# An antibody Fv against the TrfB repressor

The starting design was an antibody Fv of 237 residues, with paired heavy-chain and light-chain variable domains. Its target was the TrfB transcriptional repressor protein of Escherichia coli, on which the model could not place it with any confidence. All structures and changes in binding described here were predicted, and none was measured.

Target sequence: MKKRLTESQFQEAIQGLEVGQQTIEIARGVLVDGKPQATFATSLGLTRGAVSQAVHRVWAAFEDKNLPEGYARVTAVLPEHQAYIVRKWEADAKKKQETKR

Starting design: VH: EVQLVQSGAEVKKPGASVKVSCKASGYTGTIIVIHWVRQAPGQGLEWIGGIVPTFGKTKYRQKFQGRVTMTADTSTSTVYMELSSLRSEDTAVYYCARLLVYSYGVPVTNALDVWGQGTLVTVSS VL: DVQVTQSPSSLSASVGDRVTITCRSSQSITYDDGAILLSWYLHKPGKAPQLLIYEASKRASGVPDRFSGSGSGTDFTLTISSLQPEDFATYYCMQLLMKQITFGQGTKVEIK

Here is the predicted structure of the unmutated complex.
Amino acid sequence: MKKRLTESQFQEAIQGLEVGQQTIEIARGVLVDGKPQATFATSLGLTRGAVSQAVHRVWAAFEDKNLPEGYARVTAVLPEHQAYIVRKWEADAKKKQETKR
Amino acid sequence: EVQLVQSGAEVKKPGASVKVSCKASGYTGTIIVIHWVRQAPGQGLEWIGGIVPTFGKTKYRQKFQGRVTMTADTSTSTVYMELSSLRSEDTAVYYCARLLVYSYGVPVTNALDVWGQGTLVTVSS
Amino acid sequence: DVQVTQSPSSLSASVGDRVTITCRSSQSITYDDGAILLSWYLHKPGKAPQLLIYEASKRASGVPDRFSGSGSGTDFTLTISSLQPEDFATYYCMQLLMKQITFGQGTKVEIK
């Protein structure tokens, strides 16, 4: 399903987020109003990747501020074996969260 | 109500430059592009270029690259188009027009929905 | 460059006639999100152009029902179902692609 936010959720996501005004409005158009990403790319002369990245920055900020109870986001540089284990733990945690919902 | 109001008619000699202004009044939208279009006598509409006022980002038709400069003053809601090295074939009515890309809660047309009244530029010796 | 060709370049018609104007683009303008960025304009001497149809088929606010648009891919049509005295003008199609605008050469509709 397409990722969508209410206006209230959108405002929460952008609070304190260091992005420019155009990024904010593109993301609002896509996430709140459901506008196609390709239309923004075409009208503004941006790459599709640039538009996708703008939307993703806001979506990720929303996810970070709305983690399920008992969850935390972690960023680490680890030996490859340990990074593999962490990625597997992340996948397992996501499956558990998805079935709960 | 949205209006685009352009500066008045200009008479110029070949080799000179002209700078036409386009001031927005009323609600113009959150993300817009201002496009410039001209019509020479007996000719059709010809796109010159466009500017995203919030970034100053521009795109010009190749024919005009090197002779046209578009700028924006967001504090006055005004866009400018400057055409240099004028020739007699640059005699035309010049229009600015709005492309609404996005505004919260407003249907967008992805078309030039609001036009300025036009500015006649005459280039003669 | 994208080329946009209108047909006919001019036509003569009487009040009440059905008028059809075509616009052909050198490239398909159907996007993967379903957007079709082709629009139609009416232009009279001494006046600014007026938007009639956007997204190939949608009437702009205040445009009478007698104006309709259709088409997809490379071929598009403006139809005036019953020509009125105020409809004698020049009509342009316009394509938007990657921030660039291309107008057709225009179709002049004259009194027969």
């Amino acid at each position: 399903m397409k990722k969508r936010l209410t206006e209230s959720q959108f405002q929460e996501a952008i609070q304190g987020l260091e992005v420019g005004q155009q990024t904010i409005e593109i993301a609002r158009g896509v996430l709140v109003d459901g506008k196609p990403q390709a239309t923004f790319a075409t009208s503004l002369g941006l790459t599709r990747g640039a538009v996708s990245q703008a939307v993703h920055r806001v979506w990720a900020a929303f996810e970070d501020k709305n983690l399920p109870e008992g969850y935390a986001r972690v960023t680490a540089v680890l030996p490859e074996h340990q990074a593999y284990i962490v990625r597997k733990w992340e996948a397992d945690a996501k499956k558990k969260q998805e079935t709960k919902r | 109500e949205v209006q685009l109001v352009q500066s008045g008619a200009e008479v110029k000699k070949p080799g000179a430059s002209v700078k036409v202004s386009c001031k927005a009044s009323g609600y113009t939208g959150t993300i817009i592009v201002i496009h410039w279009v001209r019509q020479a006598p007996g000719q059709g509409l010809e796109w010159i270029g466009g500017i995203v006022p919030t970034f100053g980002k521009t795109k010009y038709r190749q024919k005009f690259q090197g002779r046209v400069t578009m700028t924006a003053d967001t504090s006055t809601s005004t866009v400018y188009m400057e055409l240099s090295s004028l020739r007699s074939e640059d005699t035309a009515v010049y229009y600015c027009a709005r492309l609404l890309v996005y505004s919260y809660g407003v249907p967008v047309t992805n078309a030039l929905d609001v036009w300025g009244q036009g500015t006649l530029v005459t280039v003669s010796s | 460059d994208v080329q946009v060709t209108q047909s006919p370049s001019s036509l003569s018609a009487s009040v009440g006639d059905r008028v059809t104007i075509t616009c052909r683009s050198s490239q398909s303008i159907t996007y993967d999100d379903g957007a079709i960025l082709l629009s139609w304009y009416l232009h009279k001497p001494g006046k600014a152009p007026q938007l009639l149809i956007y997204e190939a088929s949608k009437r702009a606010s205040g445009v009478p029902d007698r104006f309709s648009g259709s088409g997809s891919g490379t071929d598009f049509t403006l139809t005036i179902s019953s020509l009125q005295p105020e409809d004698f003008a020049t009509y342009y199609c316009m394509q938007l692609l990657m921030k660039q605008i291309t107008f057709g050469q225009g179709t002049k509709v004259e009194i027969k």

Residues were numbered sequentially along each chain, not by an antibody scheme. Each trial was made on the best design so far, called the reference, and compared with it.

## The CDR3 loops and heavy-chain CDR1

In trial 1, our model estimated that heavy-chain Val106Ser left binding about the same. The substitution put a small hydroxyl group in place of a branched hydrophobic side chain in CDR-H3. Neither version had a reliable position on the target, so no contacts could be compared, and the starting design remained the reference.

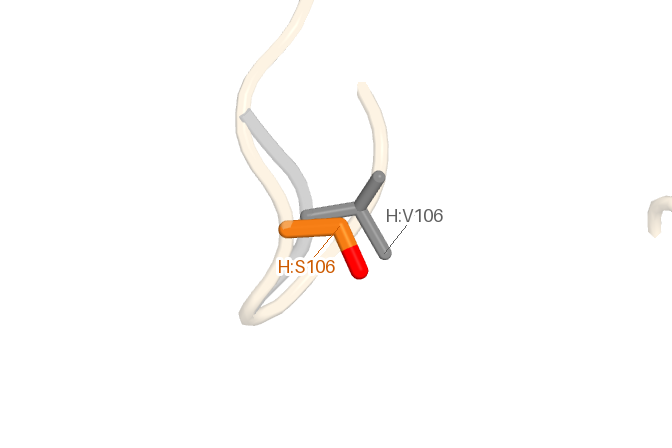
Heavy-chain Val106Ser, with the old side chain in gray and the new one in orange; target residues, blue in the close-ups, are too distant to appear here. These views use one predicted model apiece and draw its polar contacts as dashes; the text goes by what most predictions agree on, which may be fewer bonds.

Carrying heavy-chain Leu100Val + Asn110Phe, the trial 2 binder was predicted to be impaired relative to the reference. One CDR-H3 side chain became shorter, while another changed from a polar amide to an aromatic ring. The placement stayed uncertain, leaving the loss unexplained, and the pair was not kept.

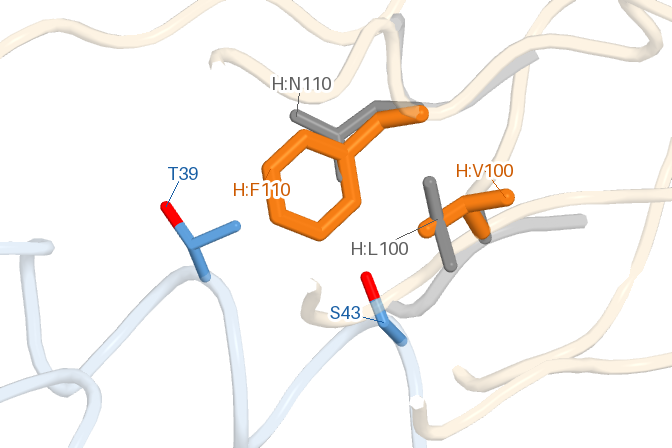
Heavy-chain Leu100Val + Asn110Phe, with target Thr39 and Ser43.

Given light-chain Leu97Gln, the trial 3 variant was expected to fall short of the reference in binding. This made a hydrophobic CDR-L3 position polar. The leucine may have helped support the loop, but there were no dependable contacts to test that idea against. Leucine stayed.

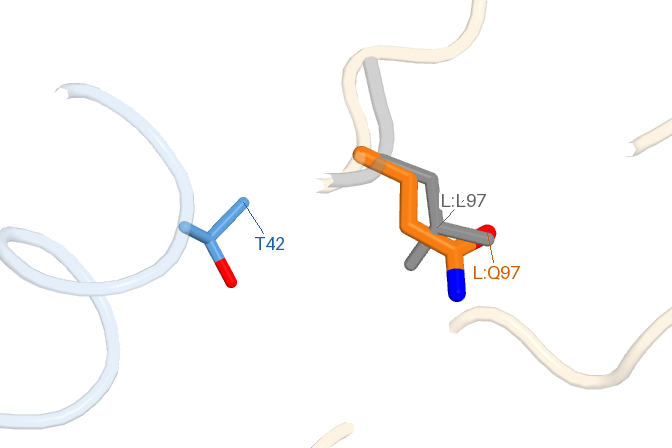
Light-chain Leu97Gln, with target Thr42.

In trial 4, the model estimated that heavy-chain Val101Phe + Tyr102Gly diminished binding. In effect, an aromatic ring moved one place along CDR-H3 and left a flexible glycine behind. With no settled pose before or after, neither substitution could be singled out, and both were dropped.

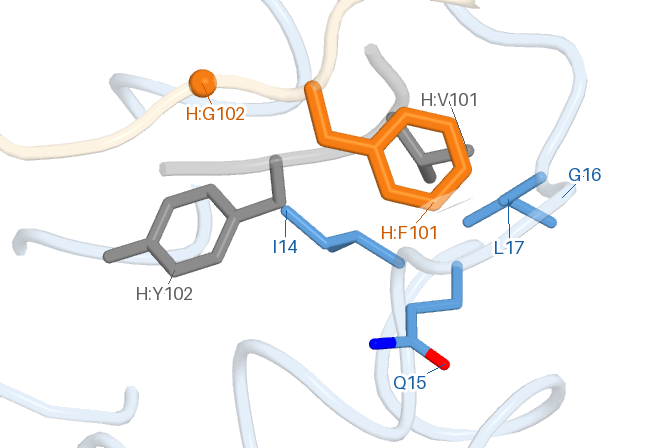
Heavy-chain Val101Phe + Tyr102Gly, with the old binder overlaid on the new pose near target Ile14, Gln15, Gly16 and Leu17.

With heavy-chain Val33Ser + Tyr104Arg, the trial 5 binder was computed to bind less well than the reference. A CDR-H1 position lost hydrophobic bulk, and CDR-H3 exchanged an aromatic ring for a positive charge. The Fv still lacked a trustworthy placement that could explain the result, and the reference stood.

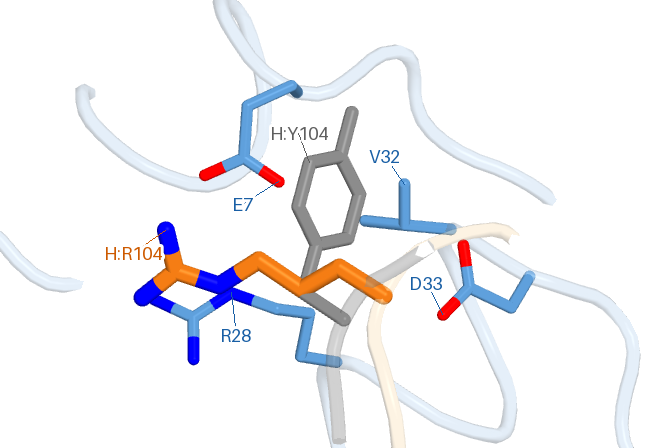
Heavy-chain Tyr104Arg, with target Glu7, Arg28, Val32 and Asp33.

Given heavy-chain Tyr102Gly + light-chain Met98Gln, the trial 6 variant was expected to trail the reference. It removed the CDR-H3 tyrosine ring again and made CDR-L3 more polar. Both losing variants with this glycine carried a second substitution and had no clear pose, so they only suggested that the tyrosine mattered. Neither change was retained.

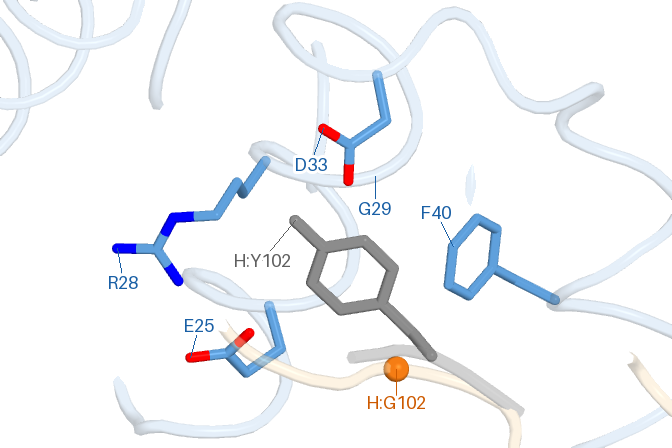
Heavy-chain Tyr102Gly, with target Glu25, Arg28, Gly29, Asp33 and Phe40.

## The light-chain loops and their heavy-chain neighbours

In trial 7, our model estimated that light-chain Ala35Ile + Lys99Met boosted binding. The Fv now took up a defined position. Light-chain Ile35, in CDR-L1, rested against target Pro36. Light-chain Met99, in CDR-L3, lay against target Ser43 and Leu44, and its backbone formed a hydrogen bond with the backbone of target Thr42.

Both new side chains were nonpolar, which plausibly suited the target's proline and leucine better than a short alanine and a charged lysine had. Their separate shares were unknown. The pair was carried forward as the new reference.

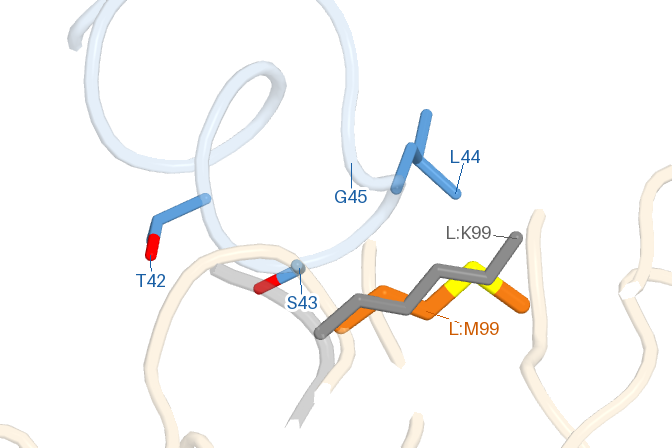
Light-chain Lys99Met, with target Thr42, Ser43, Leu44 and Gly45.

Carrying heavy-chain Gly29Asn + Thr54Gln + light-chain Met99Ser, the trial 8 binder was impaired in predicted binding. In the reference, heavy-chain Gly29 in CDR-H1 only grazed target Glu25, and heavy-chain Thr54 in CDR-H2 had no lasting contact. The variant could no longer be placed reliably. Serine could in principle keep the methionine's backbone bond to target Thr42, but offered little surface for target Leu44. That was a plausible cause, though not an isolated one, and the set was discarded.

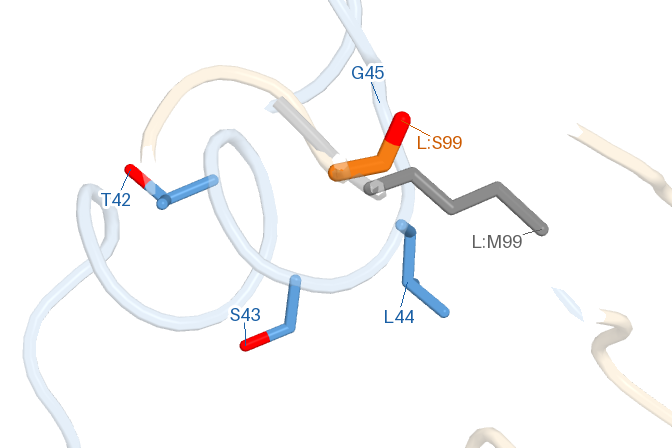
Light-chain Met99Ser, with target Thr42, Ser43, Leu44 and Gly45.

Given heavy-chain Val106Ser + Asn110Phe + light-chain Leu37Gly, the trial 9 variant was expected to surpass the reference. Heavy-chain Ser106 made a backbone hydrogen bond to target Lys35, which the valine had only brushed. Heavy-chain Phe110 settled against target Thr39, whereas the asparagine had merely skimmed target Thr39 and Ser43.

In CDR-L1, the glycine gave up the leucine's contact with target Thr42. Light-chain Leu96 now met that threonine and light-chain Ile35 reached target Ala38, while heavy-chain Ile31 left target Leu44. Removing the leucine may have made room for the phenylalanine, although the trial did not separate their effects. All three substitutions entered the reference.

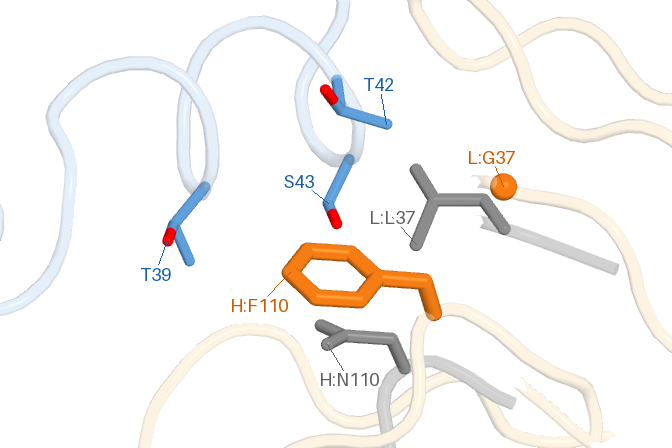
Heavy-chain Asn110Phe + light-chain Leu37Gly, with target Thr39, Thr42 and Ser43.

## CDR-H3 and the light-chain edge

In trial 10, the model estimated that heavy-chain Tyr102Thr weakened binding. The tyrosine had spanned target Gly29, Asp33, Lys35 and Phe40, and of these the threonine reached only Phe40. Backbone hydrogen bonds from heavy-chain Gly105, heavy-chain Ser106 and light-chain Met98 also disappeared. New contacts of heavy-chain Leu99 with target Ser43, and of heavy-chain Tyr104 with target Arg28, evidently did not compensate. The large ring seemed both to fill this patch and to help position the surrounding backbone, and it was kept.

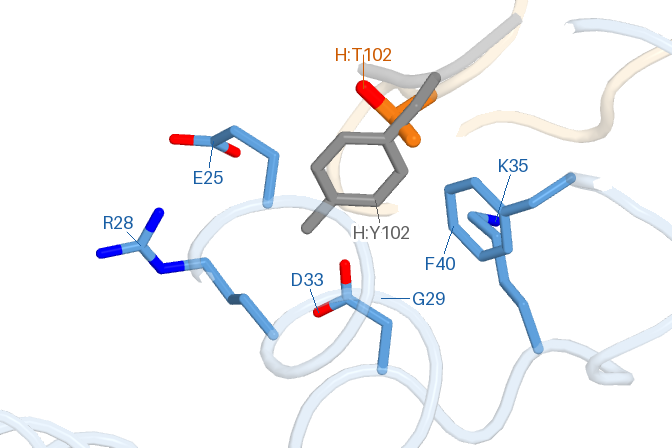
Heavy-chain Tyr102Thr, with target Glu25, Arg28, Gly29, Asp33, Lys35 and Phe40.

Carrying light-chain Met98Gln, the trial 11 binder was essentially unchanged in modelled binding. Glutamine preserved the backbone-to-backbone hydrogen bond with target Thr42 and the contact with target Gly45, but lost the one with target Leu46. This suggested that the backbone's position counted for more here than the methionine's hydrophobic tip. The reference kept methionine.

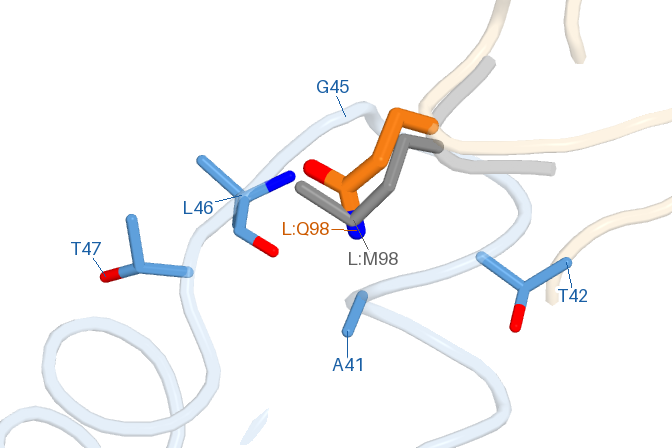
Light-chain Met98Gln, with target Ala41, Thr42, Gly45, Leu46 and Thr47.

Given heavy-chain Tyr104Arg + light-chain Tyr31Glu + Asp32Glu, the trial 12 variant was expected to roughly equal the reference. Heavy-chain Tyr104 had leaned on target Asp33. The arginine instead formed a salt bridge with target Glu7, but also lay against the like-charged target Arg28. In CDR-L1, light-chain Glu31 traded the tyrosine's contact with target Thr42 for a salt bridge to target Arg48, and light-chain Glu32 preserved the aspartate's bridge to that same arginine.

Nearby, heavy-chain Tyr102 gained a hydrogen bond to target Asp33, and light-chain Met98 lost touch with target Leu46. Repulsion, lost aromatic packing and the cost of drawing charges out of water may have cancelled the gains. None of the substitutions was adopted.

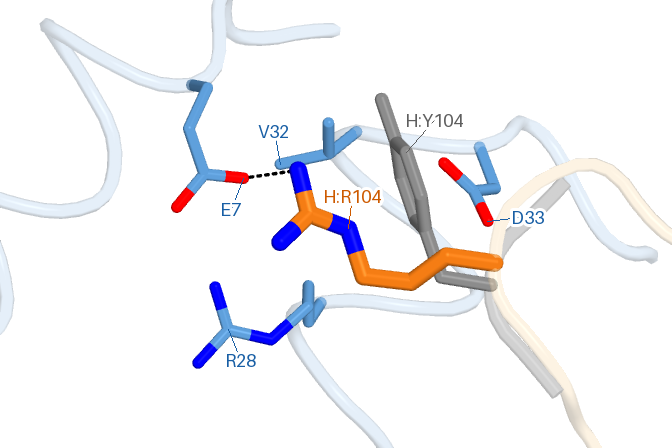
Heavy-chain Tyr104Arg, with target Glu7, Arg28, Val32 and Asp33.

In trial 13, our model estimated that heavy-chain Leu100Val strengthened binding. Neither leucine nor valine touched the target consistently, so direct contacts did not explain the gain. The shorter, beta-branched side chain may have favored a useful shape of CDR-H3. The variant became the reference, which now held both substitutions that had lowered predicted binding in trial 2. Their effect apparently depended on the rest of the design.

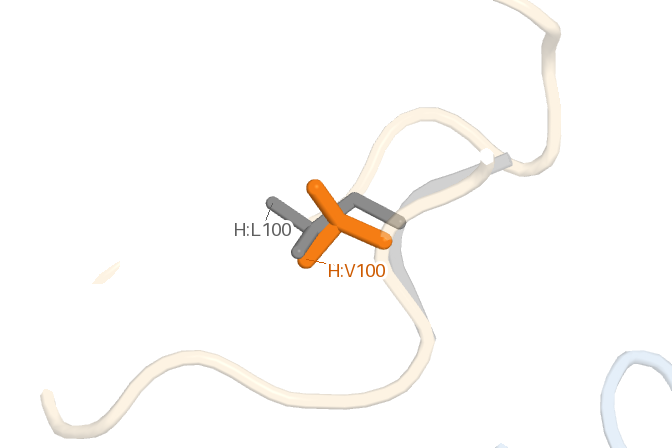
Heavy-chain Leu100Val, with no target residue near enough to be drawn.

## CDR-H2 and the surrounding loops

Carrying heavy-chain Thr54Gln + light-chain Leu96Ser, the trial 14 binder was predicted to be severely impaired. The threonine had only grazed target Gln21, whereas the CDR-L3 leucine had packed against target Thr42. The variant had no dependable pose. Loss of the leucine's packing was a reasonable explanation, but heavy-chain Gln54 had also been present when the pose was lost in trial 8 and could not be cleared. The pair was rejected.

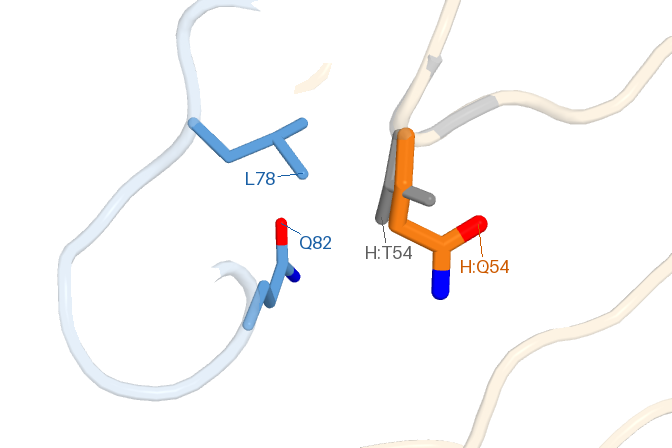
Heavy-chain Thr54Gln, with the old binder overlaid on the new pose near target Leu78 and Gln82.

Given heavy-chain Tyr102Asp + light-chain Thr30Asp, the trial 15 variant was expected to fall far short of the reference. The tyrosine had covered target Arg28, Gly29, Asp33, Lys35 and Phe40, while the CDR-L1 threonine had no stable contact. Afterwards the placement was uncertain. Replacing the ring with a short acid near target Asp33 probably combined lost packing with repulsion, although the light-chain change may have contributed. The reference was unchanged.

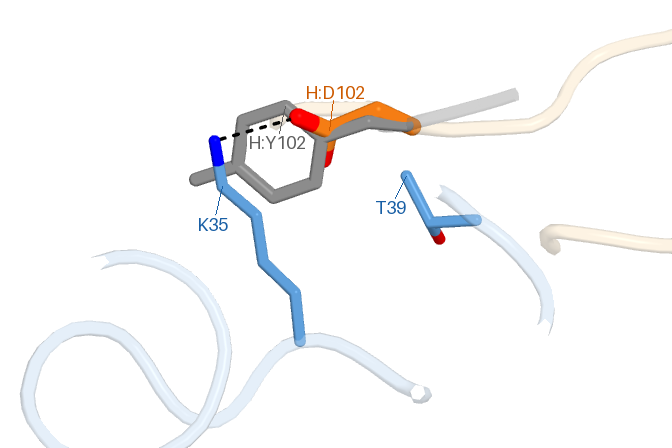
Heavy-chain Tyr102Asp, with the old binder overlaid on the new pose near target Lys35 and Thr39.

In trial 16, the model estimated that heavy-chain Thr54Ser + Phe110Ser + light-chain Met98His greatly diminished binding. Heavy-chain Ser54 lost the faint touch on target Gln21. Heavy-chain Ser110 only brushed target Ser43, where the phenylalanine had covered target Thr39 and Thr42. Light-chain His98 lost the backbone bond to target Thr42 and the packing against target Gly45 and Leu46, keeping only glancing contacts.

Elsewhere, heavy-chain Phe55, Tyr104 and Gly105 lost contacts with target Glu25, Val32 and Asp33, respectively, while heavy-chain Tyr102 and Val108 made new ones. Weakening the hold around target Thr42 from both chains may have loosened the wider interface. The set was dropped.

With heavy-chain Phe110Asn, the trial 17 binder was computed to bind more weakly than the reference. The restored asparagine only skimmed target Thr42 and Ser43, in place of the ring's packing against target Thr39 and Thr42. Heavy-chain Tyr102 slipped off target Asp33 and bonded to target Glu25, and heavy-chain Tyr104 left target Val32. New contacts from heavy-chain Val108 and light-chain Asp33 did not appear to make up the difference. This reversal isolated the value of phenylalanine in this background, probably as a broad surface for the threonine methyl groups, and it stayed.

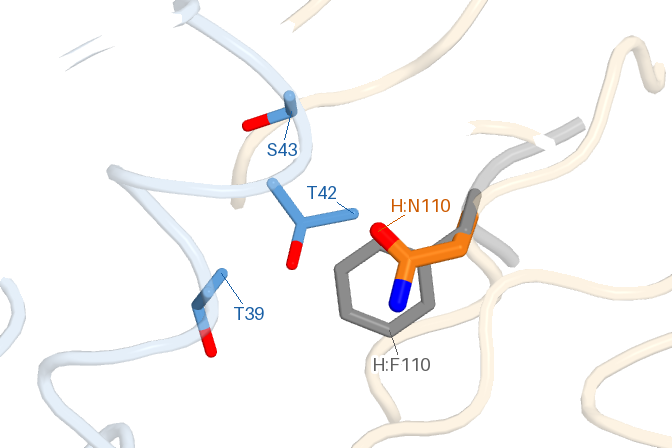
Heavy-chain Phe110Asn, with target Thr39, Thr42 and Ser43.

Given heavy-chain Tyr102Lys + Ser106Tyr, the trial 18 variant was expected to bind far less well than the reference. The original tyrosine's broad packing and the serine's backbone bond to target Lys35 gave way to an unresolved pose. Lysine would have brought positive charge near target Arg28 and Lys35, and the new tyrosine might have crowded the loop. The two effects could not be separated, and neither substitution was kept.

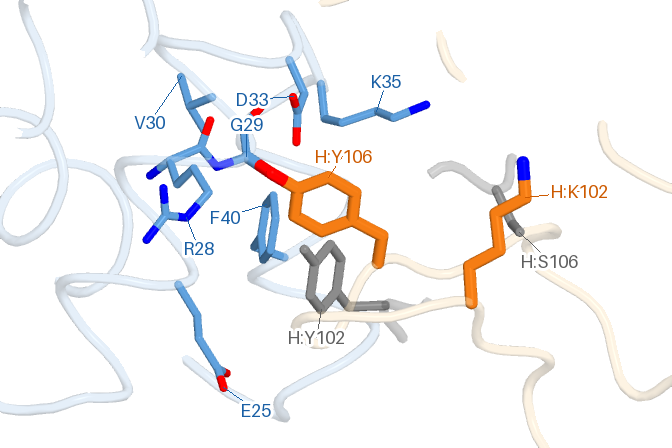
Heavy-chain Tyr102Lys + Ser106Tyr, with the old binder overlaid on the new pose near target residues including Glu25, Arg28, Asp33, Lys35 and Phe40.

In trial 19, our model estimated that heavy-chain Ile31Leu + Phe55Tyr made little difference to binding. In CDR-H1, leucine met target Glu25 as isoleucine had. In CDR-H2, tyrosine kept the ring's contacts with target Gln21 and Gln22, but not Glu25. Light-chain Tyr31 gained target Ala41, while heavy-chain Val52 lost target Leu44. These conservative changes seemed to be tolerated, and the reference stood.

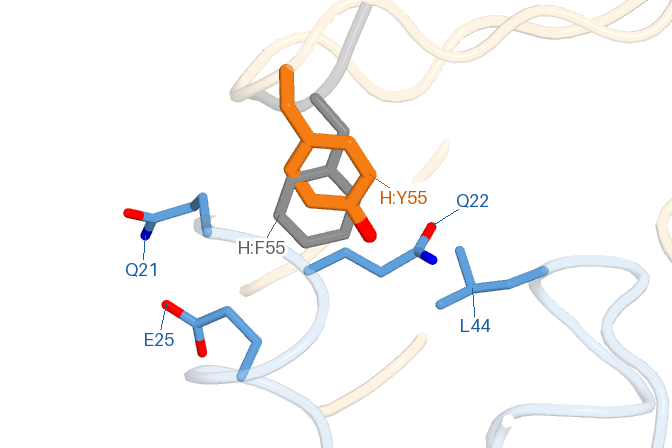
Heavy-chain Phe55Tyr, with target Gln21, Gln22, Glu25 and Leu44.

## The whole interface

The best design was the one from trial 13, carrying heavy-chain Leu100Val + Val106Ser + Asn110Phe and light-chain Ala35Ile + Leu37Gly + Lys99Met. It was predicted to bind far better than the starting design, with moderate confidence in the modelled interface.

Final design: VH: EVQLVQSGAEVKKPGASVKVSCKASGYTGTIIVIHWVRQAPGQGLEWIGGIVPTFGKTKYRQKFQGRVTMTADTSTSTVYMELSSLRSEDTAVYYCARLVVYSYGSPVTFALDVWGQGTLVTVSS VL: DVQVTQSPSSLSASVGDRVTITCRSSQSITYDDGIIGLSWYLHKPGKAPQLLIYEASKRASGVPDRFSGSGSGTDFTLTISSLQPEDFATYYCMQLLMMQITFGQGTKVEIK

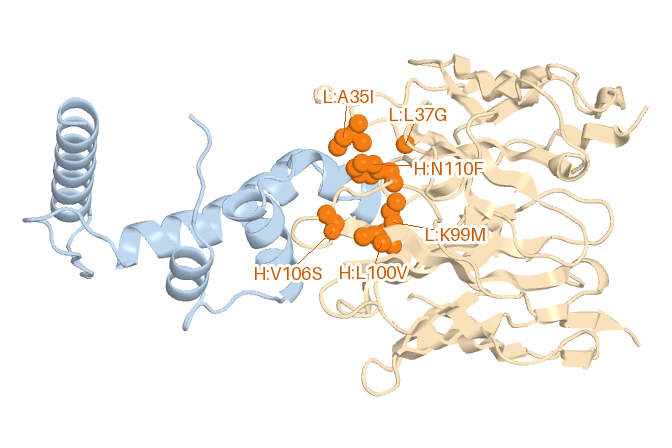
The final complex, with the target in pale blue, the binder in pale orange and the side chains that differ from the start as orange spheres.

On this largely helical site, the predictions favored aromatic and nonpolar packing supported by backbone hydrogen bonds. The clearest preferences were for tyrosine at heavy-chain 102, spanning the target from Arg28 to Phe40, and for phenylalanine at heavy-chain 110, over target Thr39 and Thr42, once the pose was established. In the same loop, valine was preferred to leucine at heavy-chain 100 despite making no steady contact. Heavy-chain Val101 met target Phe40, Ser43 and Leu44, and the small heavy-chain Gly105 and Ser106 made backbone bonds to target Asp33 and Lys35.

The favored light chain had hydrophobic side chains at 35, 96 and 99, facing target Ala38, Thr42 and Leu44, and glycine at 37, although all of this evidence came from combined substitutions. Light-chain 98 and 99 bonded to the backbone of target Thr42, and either methionine or glutamine served at 98. Near target Gln21 to Glu25, conservative changes to heavy-chain Ile31 and Phe55 were tolerated together.

The predictions argued against small or charged residues at heavy-chain 102, small polar ones at heavy-chain 110 in the established pose, and combinations that put serine at light-chain 96 or 99. Glutamine at light-chain 97 was disfavored in the starting design. Extra salt bridges made at the expense of aromatic contacts brought no predicted gain.